Mutating a minibinder against a bacterial ATP-dependent zinc protease

The target protease, possibly a single domain of it: MSEHHPRVMPVIGWREWVALPELGIPAIKAKIDTGARTSALHAVDLERFTRRGVDWVRFCVHPHQRDIESSVIAEAEVIDERIIRNSGGHSESRPVIAAVALLGAESLEIELTLTNRALMGFRMLLGREAVRHRFLVDPGASYFHREGPGAGKRGAKKRKKRRAPPRPRVEEEEE

The starting binder, 65 residues long: QKTRAERIAEQFYRNYKINAKAKGEKDLMTRKEFLQYLKDRYKSASPALRSLYSRFIKYFKKLLQ

Here is the predicted structure of the unmutated complex.
Amino acid sequence: MSEHHPRVMPVIGWREWVALPELGIPAIKAKIDTGARTSALHAVDLERFTRRGVDWVRFCVHPHQRDIESSVIAEAEVIDERIIRNSGGHSESRPVIAAVALLGAESLEIELTLTNRALMGFRMLLGREAVRHRFLVDPGASYFHREGPGAGKRGAKKRKKRRAPPRPRVEEEEE
Amino acid sequence: QKTRAERIAEQFYRNYKINAKAKGEKDLMTRKEFLQYLKDRYKSASPALRSLYSRFIKYFKKLLQ
């Protein structure tokens, strides 16, 4: 296929709803973090095991901070171990898995480091390897692609998502 | 040697089983039934999800030959 057509990259906000279907996560908020090469996913109760000579990890994700009962258990092959330095300057070794992320109309094969982000503002970070050459980032926008929880809800006014509120009340920072 | 996409497809099936068992479901789908489930869901899937499902369907068809 010829590459003669101009490429149009869709715009995403600095945070977006992402689906991770094969991990059983239909929606998780992700911060777009161009300062990180590799994406990160919140995970706890990591349990490493070997299956037919291949390294695996079993882990638990709570995709929504206030709903601990909606935990998800997943298993994935460990494809790498990486040392990641966080914004506070602390380094840790993390298992890396491959997964597909759905964002807007795009299906992205990405790598995810697994780490405990229970106390962080975002349980998923989408790093620059996932974003480069696929999206332009608008730092003034949020949730351009509205596939969050409750998407497609029928016109119930009291449960509408905040369509008017671009204004953040409290800034959350990764610690 | 499996491609990364093929590994992700196998993970999808395993994770379906893990979460179905955790919820107490007794009649877990076999791989063949899961393939049919993906074909059925493909019809109503969003474009991004259709693209993903078509790759998984291709893989599982190959595996089950």
């Amino acid at each position: 296929m010829s590459e003669h057509h101009p490429r149009v990259m869709p715009v995403i906000g600095w945070r977006e709803w992402v689906a991770l279907p094969e991990l059983g996560i239909p929606a998780i908020k992700a911060k777009i973090d161009t300062g990180a090469r590799t994406s990160a996913l919140h995970a706890v109760d990591l349990e490493r095991f070997t299956r037919r000579g291949v390294d695996w990890v079993r882990f638990c994700v709570h995709p929504h901070q206030r709903d601990i009962e909606s935990s998800v258990i997943a298993e994935a092959e460990v494809i790498d171990e990486r040392i990641i330095r966080n914004s506070g300057g602390h380094s840790e070794s993390r298992p890396v898995i491959a997964a597909v992320a759905l964002l807007g109309a795009e299906s992205l094969e990405i790598e995810l480091t697994l780490t405990n982000r229970a106390l962080m503002g975002f349980r998923m970070l989408l790093g620059r390897e996932a974003v480069r050459h696929r999206f332009l980032v608008d730092p003034g926008a949020s949730y351009f692609h509205r596939e969050g929880p409750g998407a497609g809800k029928r016109g119930a006014k009291k449960r509408k998502k905040r369509r008017a509120p671009p204004r953040p009340r409290v800034e959350e920072e990764e610690e | 040697q499996k491609t990364r996409a093929e590994r992700i497809a196998e993970q999808f099936y395993r994770n379906y089983k893990i979460n179905a068992k955790a919820k107490g479901e007794k009649d877990l789908m076999t791989r063949k039934e899961f393939l049919q489930y993906l074909k059925d869901r493909y019809k109503s899937a969003s474009p991004a999800l259709r693209s993903l499902y078509s790759r998984f369907i291709k893989y599982f068809k190959k595996l089950l030959q």

The site is largely made of strands. Helix 1 of the binder lies along target W56, I73 to E77 and A98 to V100, while helix 3 meets target L102 and A105 to E109. Both reach a helical stretch containing target P21 and E22. All structures and binding effects described here are computed, and none has been measured. Mutations are always in the binder, and each mutant is compared with the parent sequence, the best design up to that point.

1. A48, in helix 3, rests against target A105 and E106. What does A48V do? Result: Predicted affinity is essentially unchanged. Valine keeps these neighbours and also reaches target S107, but extra carbon against this partly polar patch seems to be worth little.

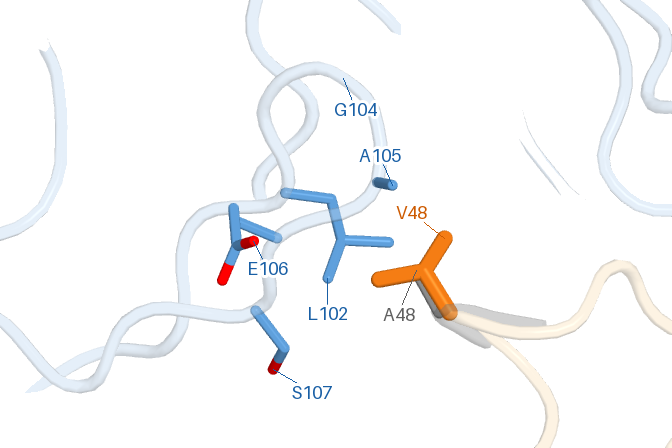
A48V near target A105, E106 and S107, with the old binder overlaid on the new pose, the old side chain gray, the new one orange and target residues blue. The close-ups each come from a single predicted structure, whose polar contacts are dashed; the description keeps to bonds found in a majority of the models.

2. R14, in helix 1, lies against target W56 and forms a salt bridge with E75, but also presses on the target's positively charged R51. How does R14N fare? Result: The predicted effect is neutral. Asparagine only grazes target W56, so relief from repulsion may be cancelled by the loss of packing and the salt bridge.

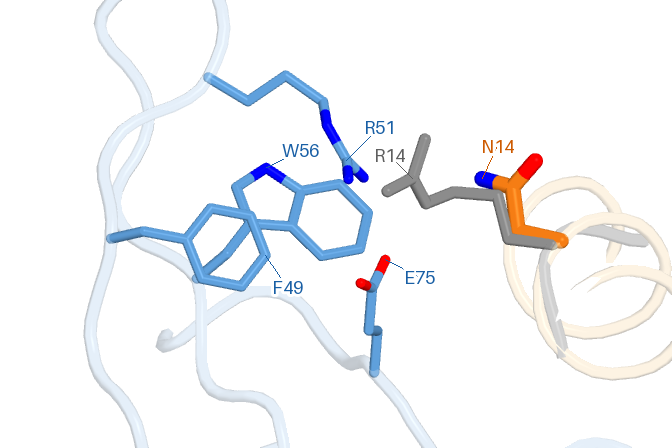
R14N with target R51, W56 and E75.

3. What if the same arginine, amid target R51, W56 and E75, undergoes R14V instead? Result: Predicted affinity rises sharply. Valine sits against target W56 and E75, although binder F12 and L52 lose touch with target P21 and N19 loses a backbone hydrogen bond. Asparagine also removed the charge, so the likely advantage is doing so while keeping a nonpolar surface against the tryptophan. R14V enters the parent sequence.

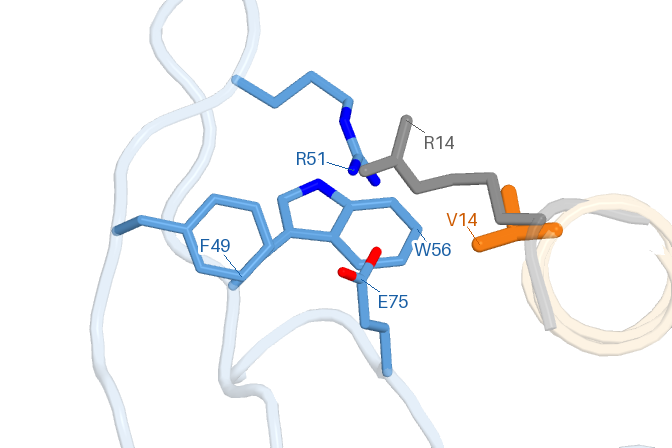
R14V with target R51, W56 and E75.

4. Q11, in helix 1, touches target W56 and A76 and hydrogen-bonds to the backbone of E77 and A98. What follows from Q11D? Result: The modelled interface deteriorates severely. Aspartate makes neither hydrogen bond and only brushes target E22 and W56. It probably pays for bringing negative charge into acidic surroundings while replacing little of what glutamine supplied.

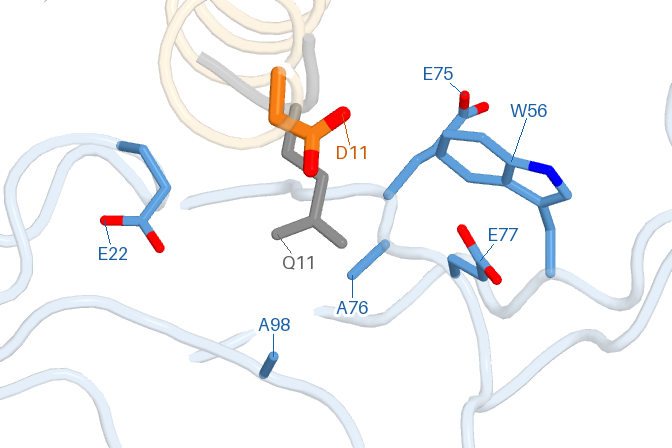
Q11D among target E22, W56, A76, E77 and A98.

5. R7, in helix 1, touches target I79 and forms a salt bridge with E77, one turn from Q11 and its backbone hydrogen bonds. What happens with R7N and Q11I together? Result: This mutant is expected to be a much weaker binder. N7 hydrogen-bonds to target E77 without the charge pairing, and I11 retains only target A76. Either loss could matter, and the pair does not separate them.

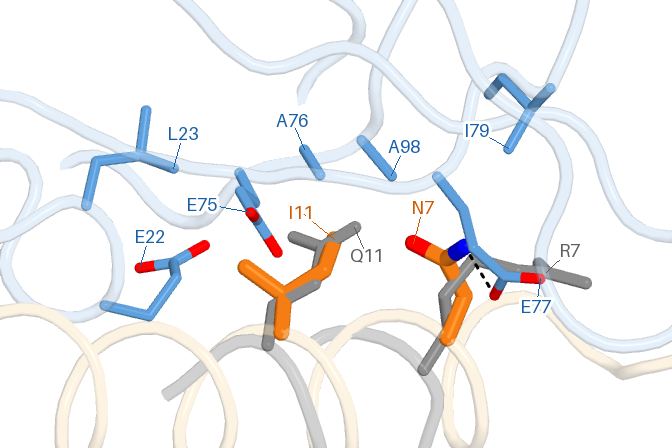
R7N and Q11I near target A76, E77, I79 and A98.

6. Along helix 1, A5 grazes target E109, R7 pairs with E77, F12 touches target E22 and I18 touches target E75. What is the effect of A5V, R7Q, F12I and I18F? Result: Predicted affinity falls steeply, and the binder cannot be placed reliably. With no trustworthy contacts to examine, the damage cannot be assigned to any one mutation.

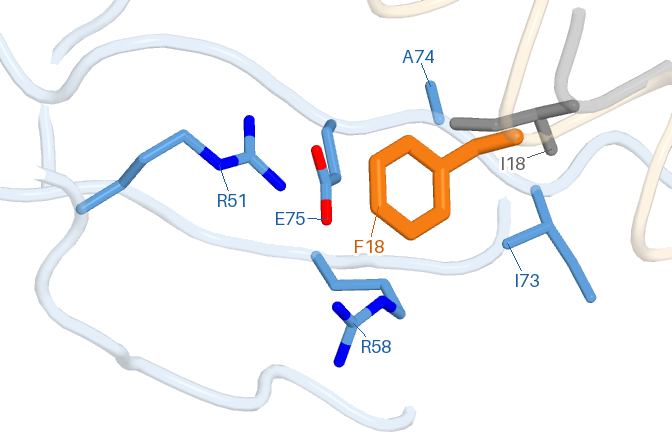
I18F near target I73, A74 and E75.

7. The ring of F12 lies against target E22. How does F12R, which puts a positive charge beside that acid, compare? Result: The predicted effect is strongly negative, and the position of the binder becomes uncertain. This suggests that the flat hydrophobic ring helps seat or shape the binder in a way that a flexible charged chain cannot.

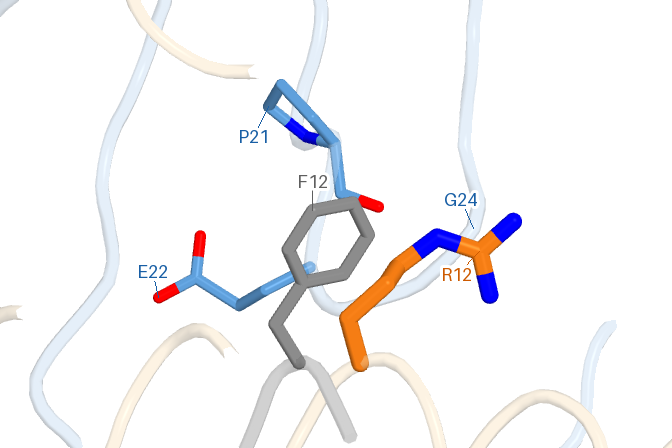
F12R beside target P21, E22 and G24.

8. R41, in helix 2, has no lasting contact with the target. In helix 3, A48 touches target A105 and E106, L49 touches target L102, and R55 pairs with target E109. What do R41H, A48L, L49E and R55Q do together? Result: The modelled interface deteriorates greatly. H41 and E49 stay clear of the target, L48 meets target L102, and Q55 merely skims target S107. Putting an acid in place of a hydrophobic contact is a plausible cause, though the salt bridge disappears too.

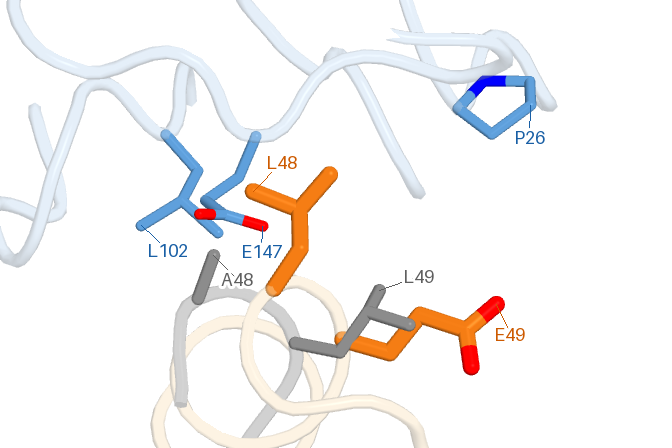
A48L and L49E near target P26, L102 and E147, with the old binder overlaid on the new pose.

9. I18 touches target E75, while S51, in helix 3, has no regular partner on the target. What comes of I18V with S51K? Result: The mutant is expected to be a stronger binder. V18 touches target I73 as well as E75, binder L52 regains target P21, and K51 makes no persistent contact. A closer fit or added positive charge near an acidic surface could help, but neither is isolated. Both mutations join the parent sequence.

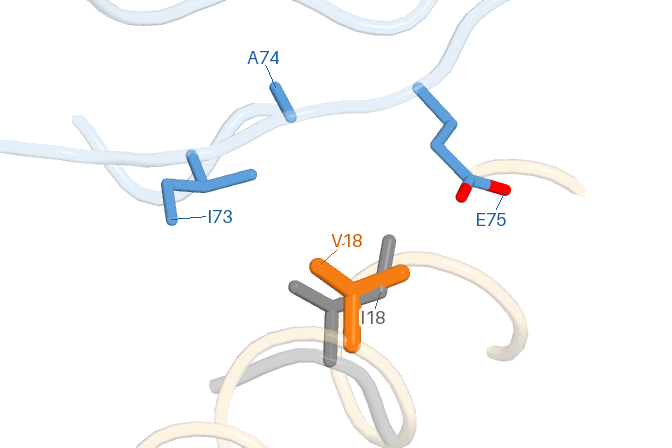
I18V with target I73, A74 and E75.

10. R4, early in helix 1, lies against target A98 and forms a salt bridge with E111. What does R4V change? Result: Predicted affinity holds about level. Valine touches target E109, and binder K2 picks up a salt bridge with target E77. The original charge pair appears dispensable, perhaps because another takes its place.

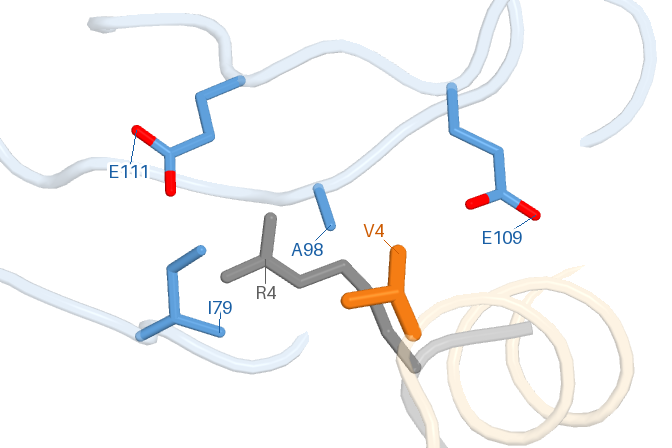
R4V near target A98, E109 and E111.

11. V14 sits against target W56 and E75. With V18 and K51 now present, what does the reversion V14R do? Result: Predicted affinity falls a long way. Arginine again crowds target R51, and this time touches E75 without forming a salt bridge. This supports the inference that a compact nonpolar residue suits the spot better than a long cation.

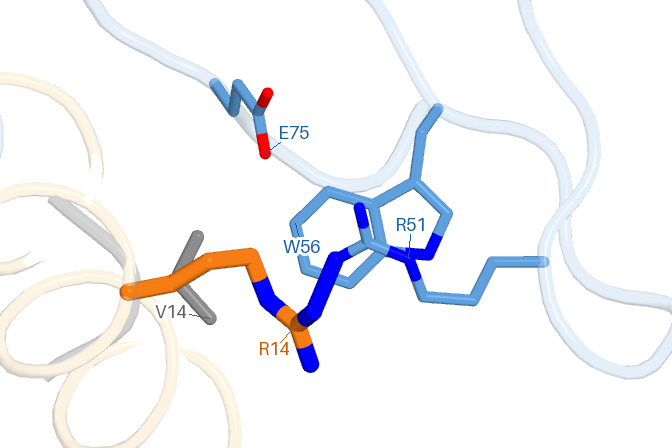
V14R with target R51, W56 and E75.

12. A5 makes glancing contact with target E109, and Q11 touches target W56 and A76 and bonds to the backbone of E77 and A98. How do A5I and Q11R fare? Result: The predicted effect is negative. I5 only skims target V100 and E109. R11 gains a salt bridge with target E22 and keeps A76 and the A98 bond, but binder R7 loses target E77 and V14 loses target W56. The new charge pair may come at its neighbours' expense.

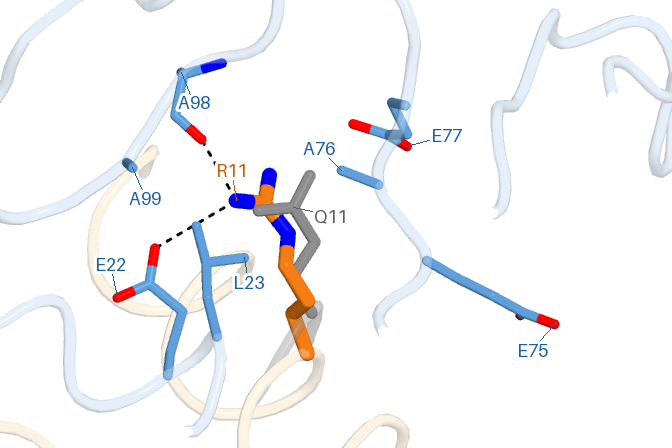
Q11R among target E22, A76, E77 and A98.

13. In helix 1, I8 nestles among target E22, A98, A99, V100 and E109. N15 touches target A74 and hydrogen-bonds to the backbone of E22 and E75. What happens with I8A and N15D? Result: A far weaker binder is expected, and no dependable binding arrangement emerges. Alanine offers less packing, while aspartate lacks asparagine's side-chain hydrogen-bond donor and adds charge between acids. Either could contribute.

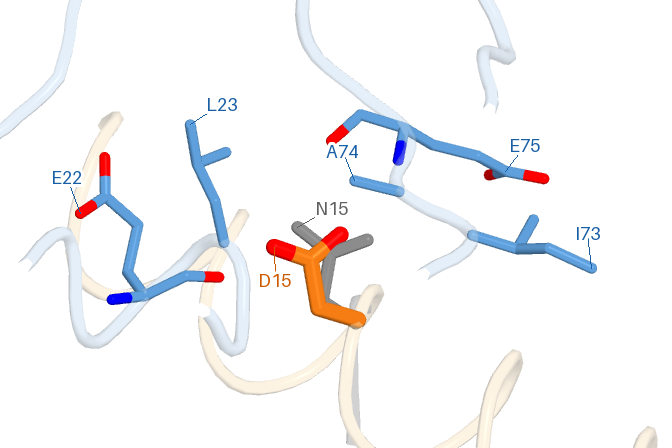
N15D near target E22, A74 and E75, with the mutant overlaid on the parent's pose.

14. I8 fills that same patch around target A98 to V100, and Q11 makes its backbone bonds beside target W56. Neither D27, in a loop, nor S54, in helix 3, stays in contact with the target. What do I8S, Q11V, D27K and S54G do? Result: The modelled interface improves. S8 hydrogen-bonds to target E22, V11 rests on target W56, and K27 and G54 remain off the interface. Smaller side chains may let helix 1 settle more comfortably, and D27K may favor an acidic target, but the credit cannot be divided. All four pass into the parent sequence, which now does without glutamine's backbone bonds.

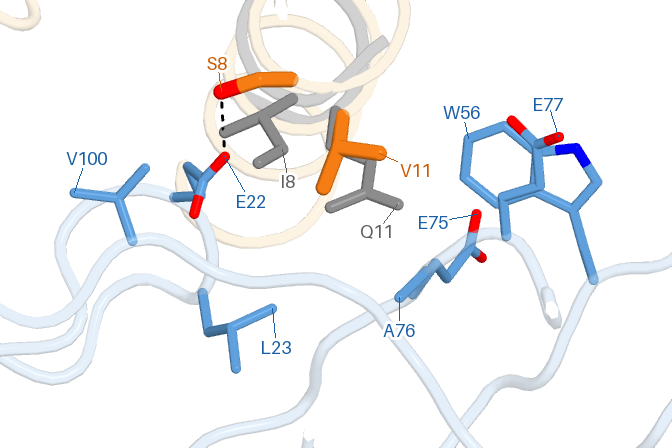
I8S and Q11V near target E22, W56, A76 and V100.

15. K51 now grazes target S107, and R55 forms a salt bridge with target E109. What is the effect of K51Y with R55K? Result: Predicted affinity stays much the same. Y51 also grazes target S107, while K55 makes only faint contact with target E109. Unless the mutations offset each other, this salt bridge seems to contribute little.

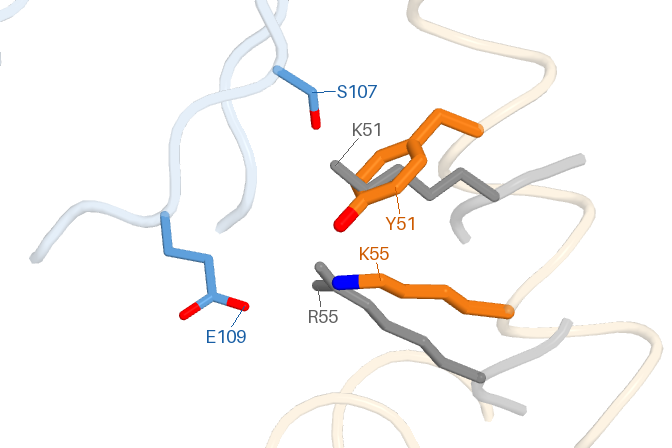
K51Y and R55K with target S107 and E109.

16. F12 touches target P21 and E22, V14 touches target W56 and E75, L49 touches target P21 and L102, and R41 lies off the interface. What follows from F12A, V14P, R41A and L49E? Result: The predicted effect is heavily negative, leaving the binder's placement in doubt. Losing the ring, putting proline inside a helix and charging a hydrophobic contact are all plausible causes.

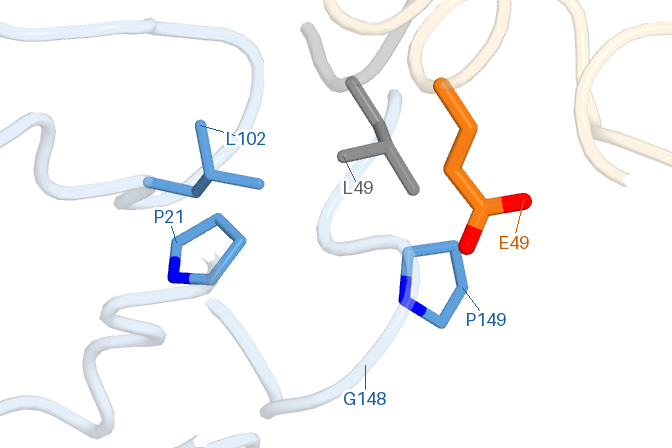
L49E near target P21 and L102, with the mutant overlaid on the parent's pose.

17. F12 and N15 both meet target E22, with N15 also bonding to the backbone of E75. In helix 3, A48 touches target A105 and P47 has no stable partner. How do F12I, N15D, P47D and A48S fare? Result: Predicted affinity falls drastically. The binder adopts a different pose, in which none of the new residues holds a contact. Losing both the ring and the amide near target E22 may unseat it, although the added acids could also be responsible.

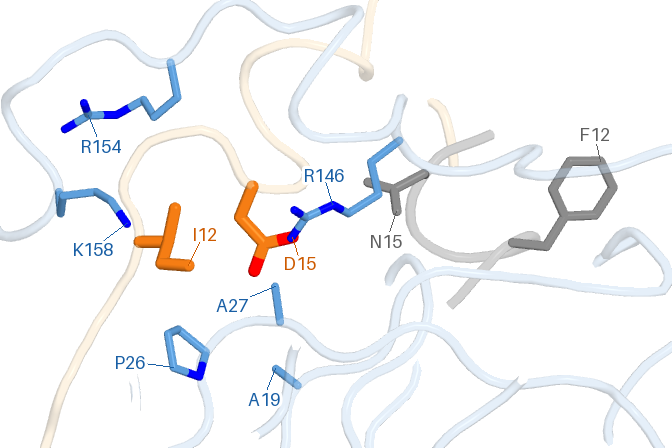
F12I and N15D with target A19, P26, A27, R146, R154 and K158, with the old binder overlaid on the new pose.

18. V11 and V14 share target W56. L49 and L52 share target P21, and reach L102 and V100 respectively. What do V11L, V14N, L49M and L52F do? Result: The modelled interface deteriorates markedly. L11 adds target E22, N14 leaves target W56 and hydrogen-bonds to E75, M49 keeps only target L102, and F52 spreads across target P21, E22, V100 and L102. Asparagine was already less favorable than valine at 14, and the bulkier residues may crowd the interface despite their extra contacts.

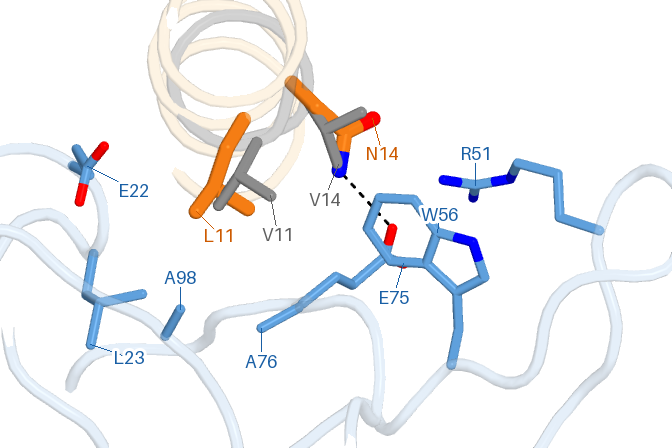
V11L and V14N near target E22, R51, W56 and E75.

19. V18 lies against target I73 and E75. What does the reversion V18I do? Result: The predicted effect is negligible. Isoleucine touches the same residues, so either branched side chain appears to fit. This also cautions against crediting I18V alone for the gain in mutant 9.

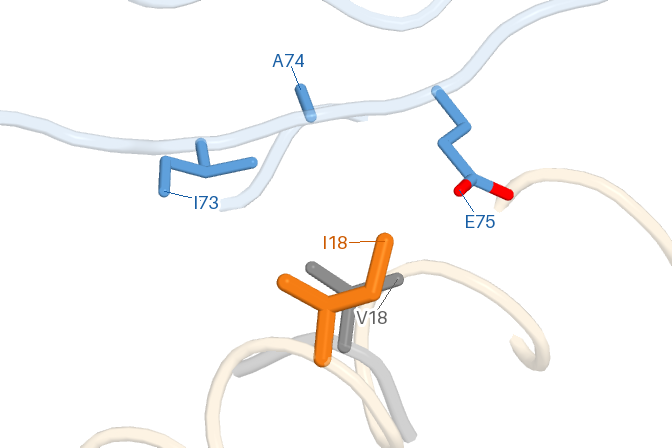
V18I with target I73, A74 and E75.

The best design overall is mutant 14, which differs from the start by I8S, Q11V, R14V, I18V, D27K, S51K and S54G. It is expected to be a much stronger binder than the starting design, and its interface is modelled with confidence.

Its sequence: QKTRAERSAEVFYVNYKVNAKAKGEKKLMTRKEFLQYLKDRYKSASPALRKLYGRFIKYFKKLLQ

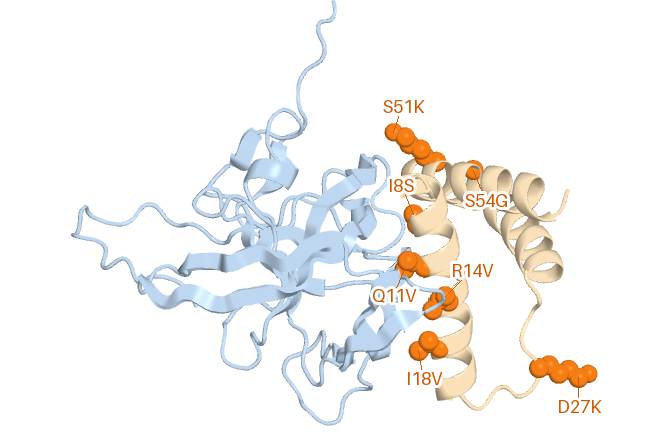
The final complex, with the target pale blue, the binder pale orange and the side chains that differ from the start shown as orange spheres.

The predictions favor a compact nonpolar residue at binder position 14, against target W56 and away from the charge of target R51, and they favor keeping F12 against target P21 and E22. These preferences have the clearest support from single mutations. Valine at 11 and serine at 8, which hydrogen-bonds to target E22, are favored as part of a group. Position 18 accepts valine or isoleucine against target I73 and E75.

With less certainty, since they were changed only in combinations, the predictions favor N15 for its hydrogen bonds to the target backbone, R7 for its pairing with target E77, and leucines at 49 and 52 over the hydrophobic patch of target P21, V100 and L102. The salt bridges from binder positions 4 and 55 appear more expendable.

The models argue against arginine at 12 or 14 and aspartate at 11, and every mutant with an acid at 15 or 49 also fares much worse. Across this largely acidic site, they favor snug nonpolar packing and well-placed hydrogen bonds over simply adding bulk or salt bridges.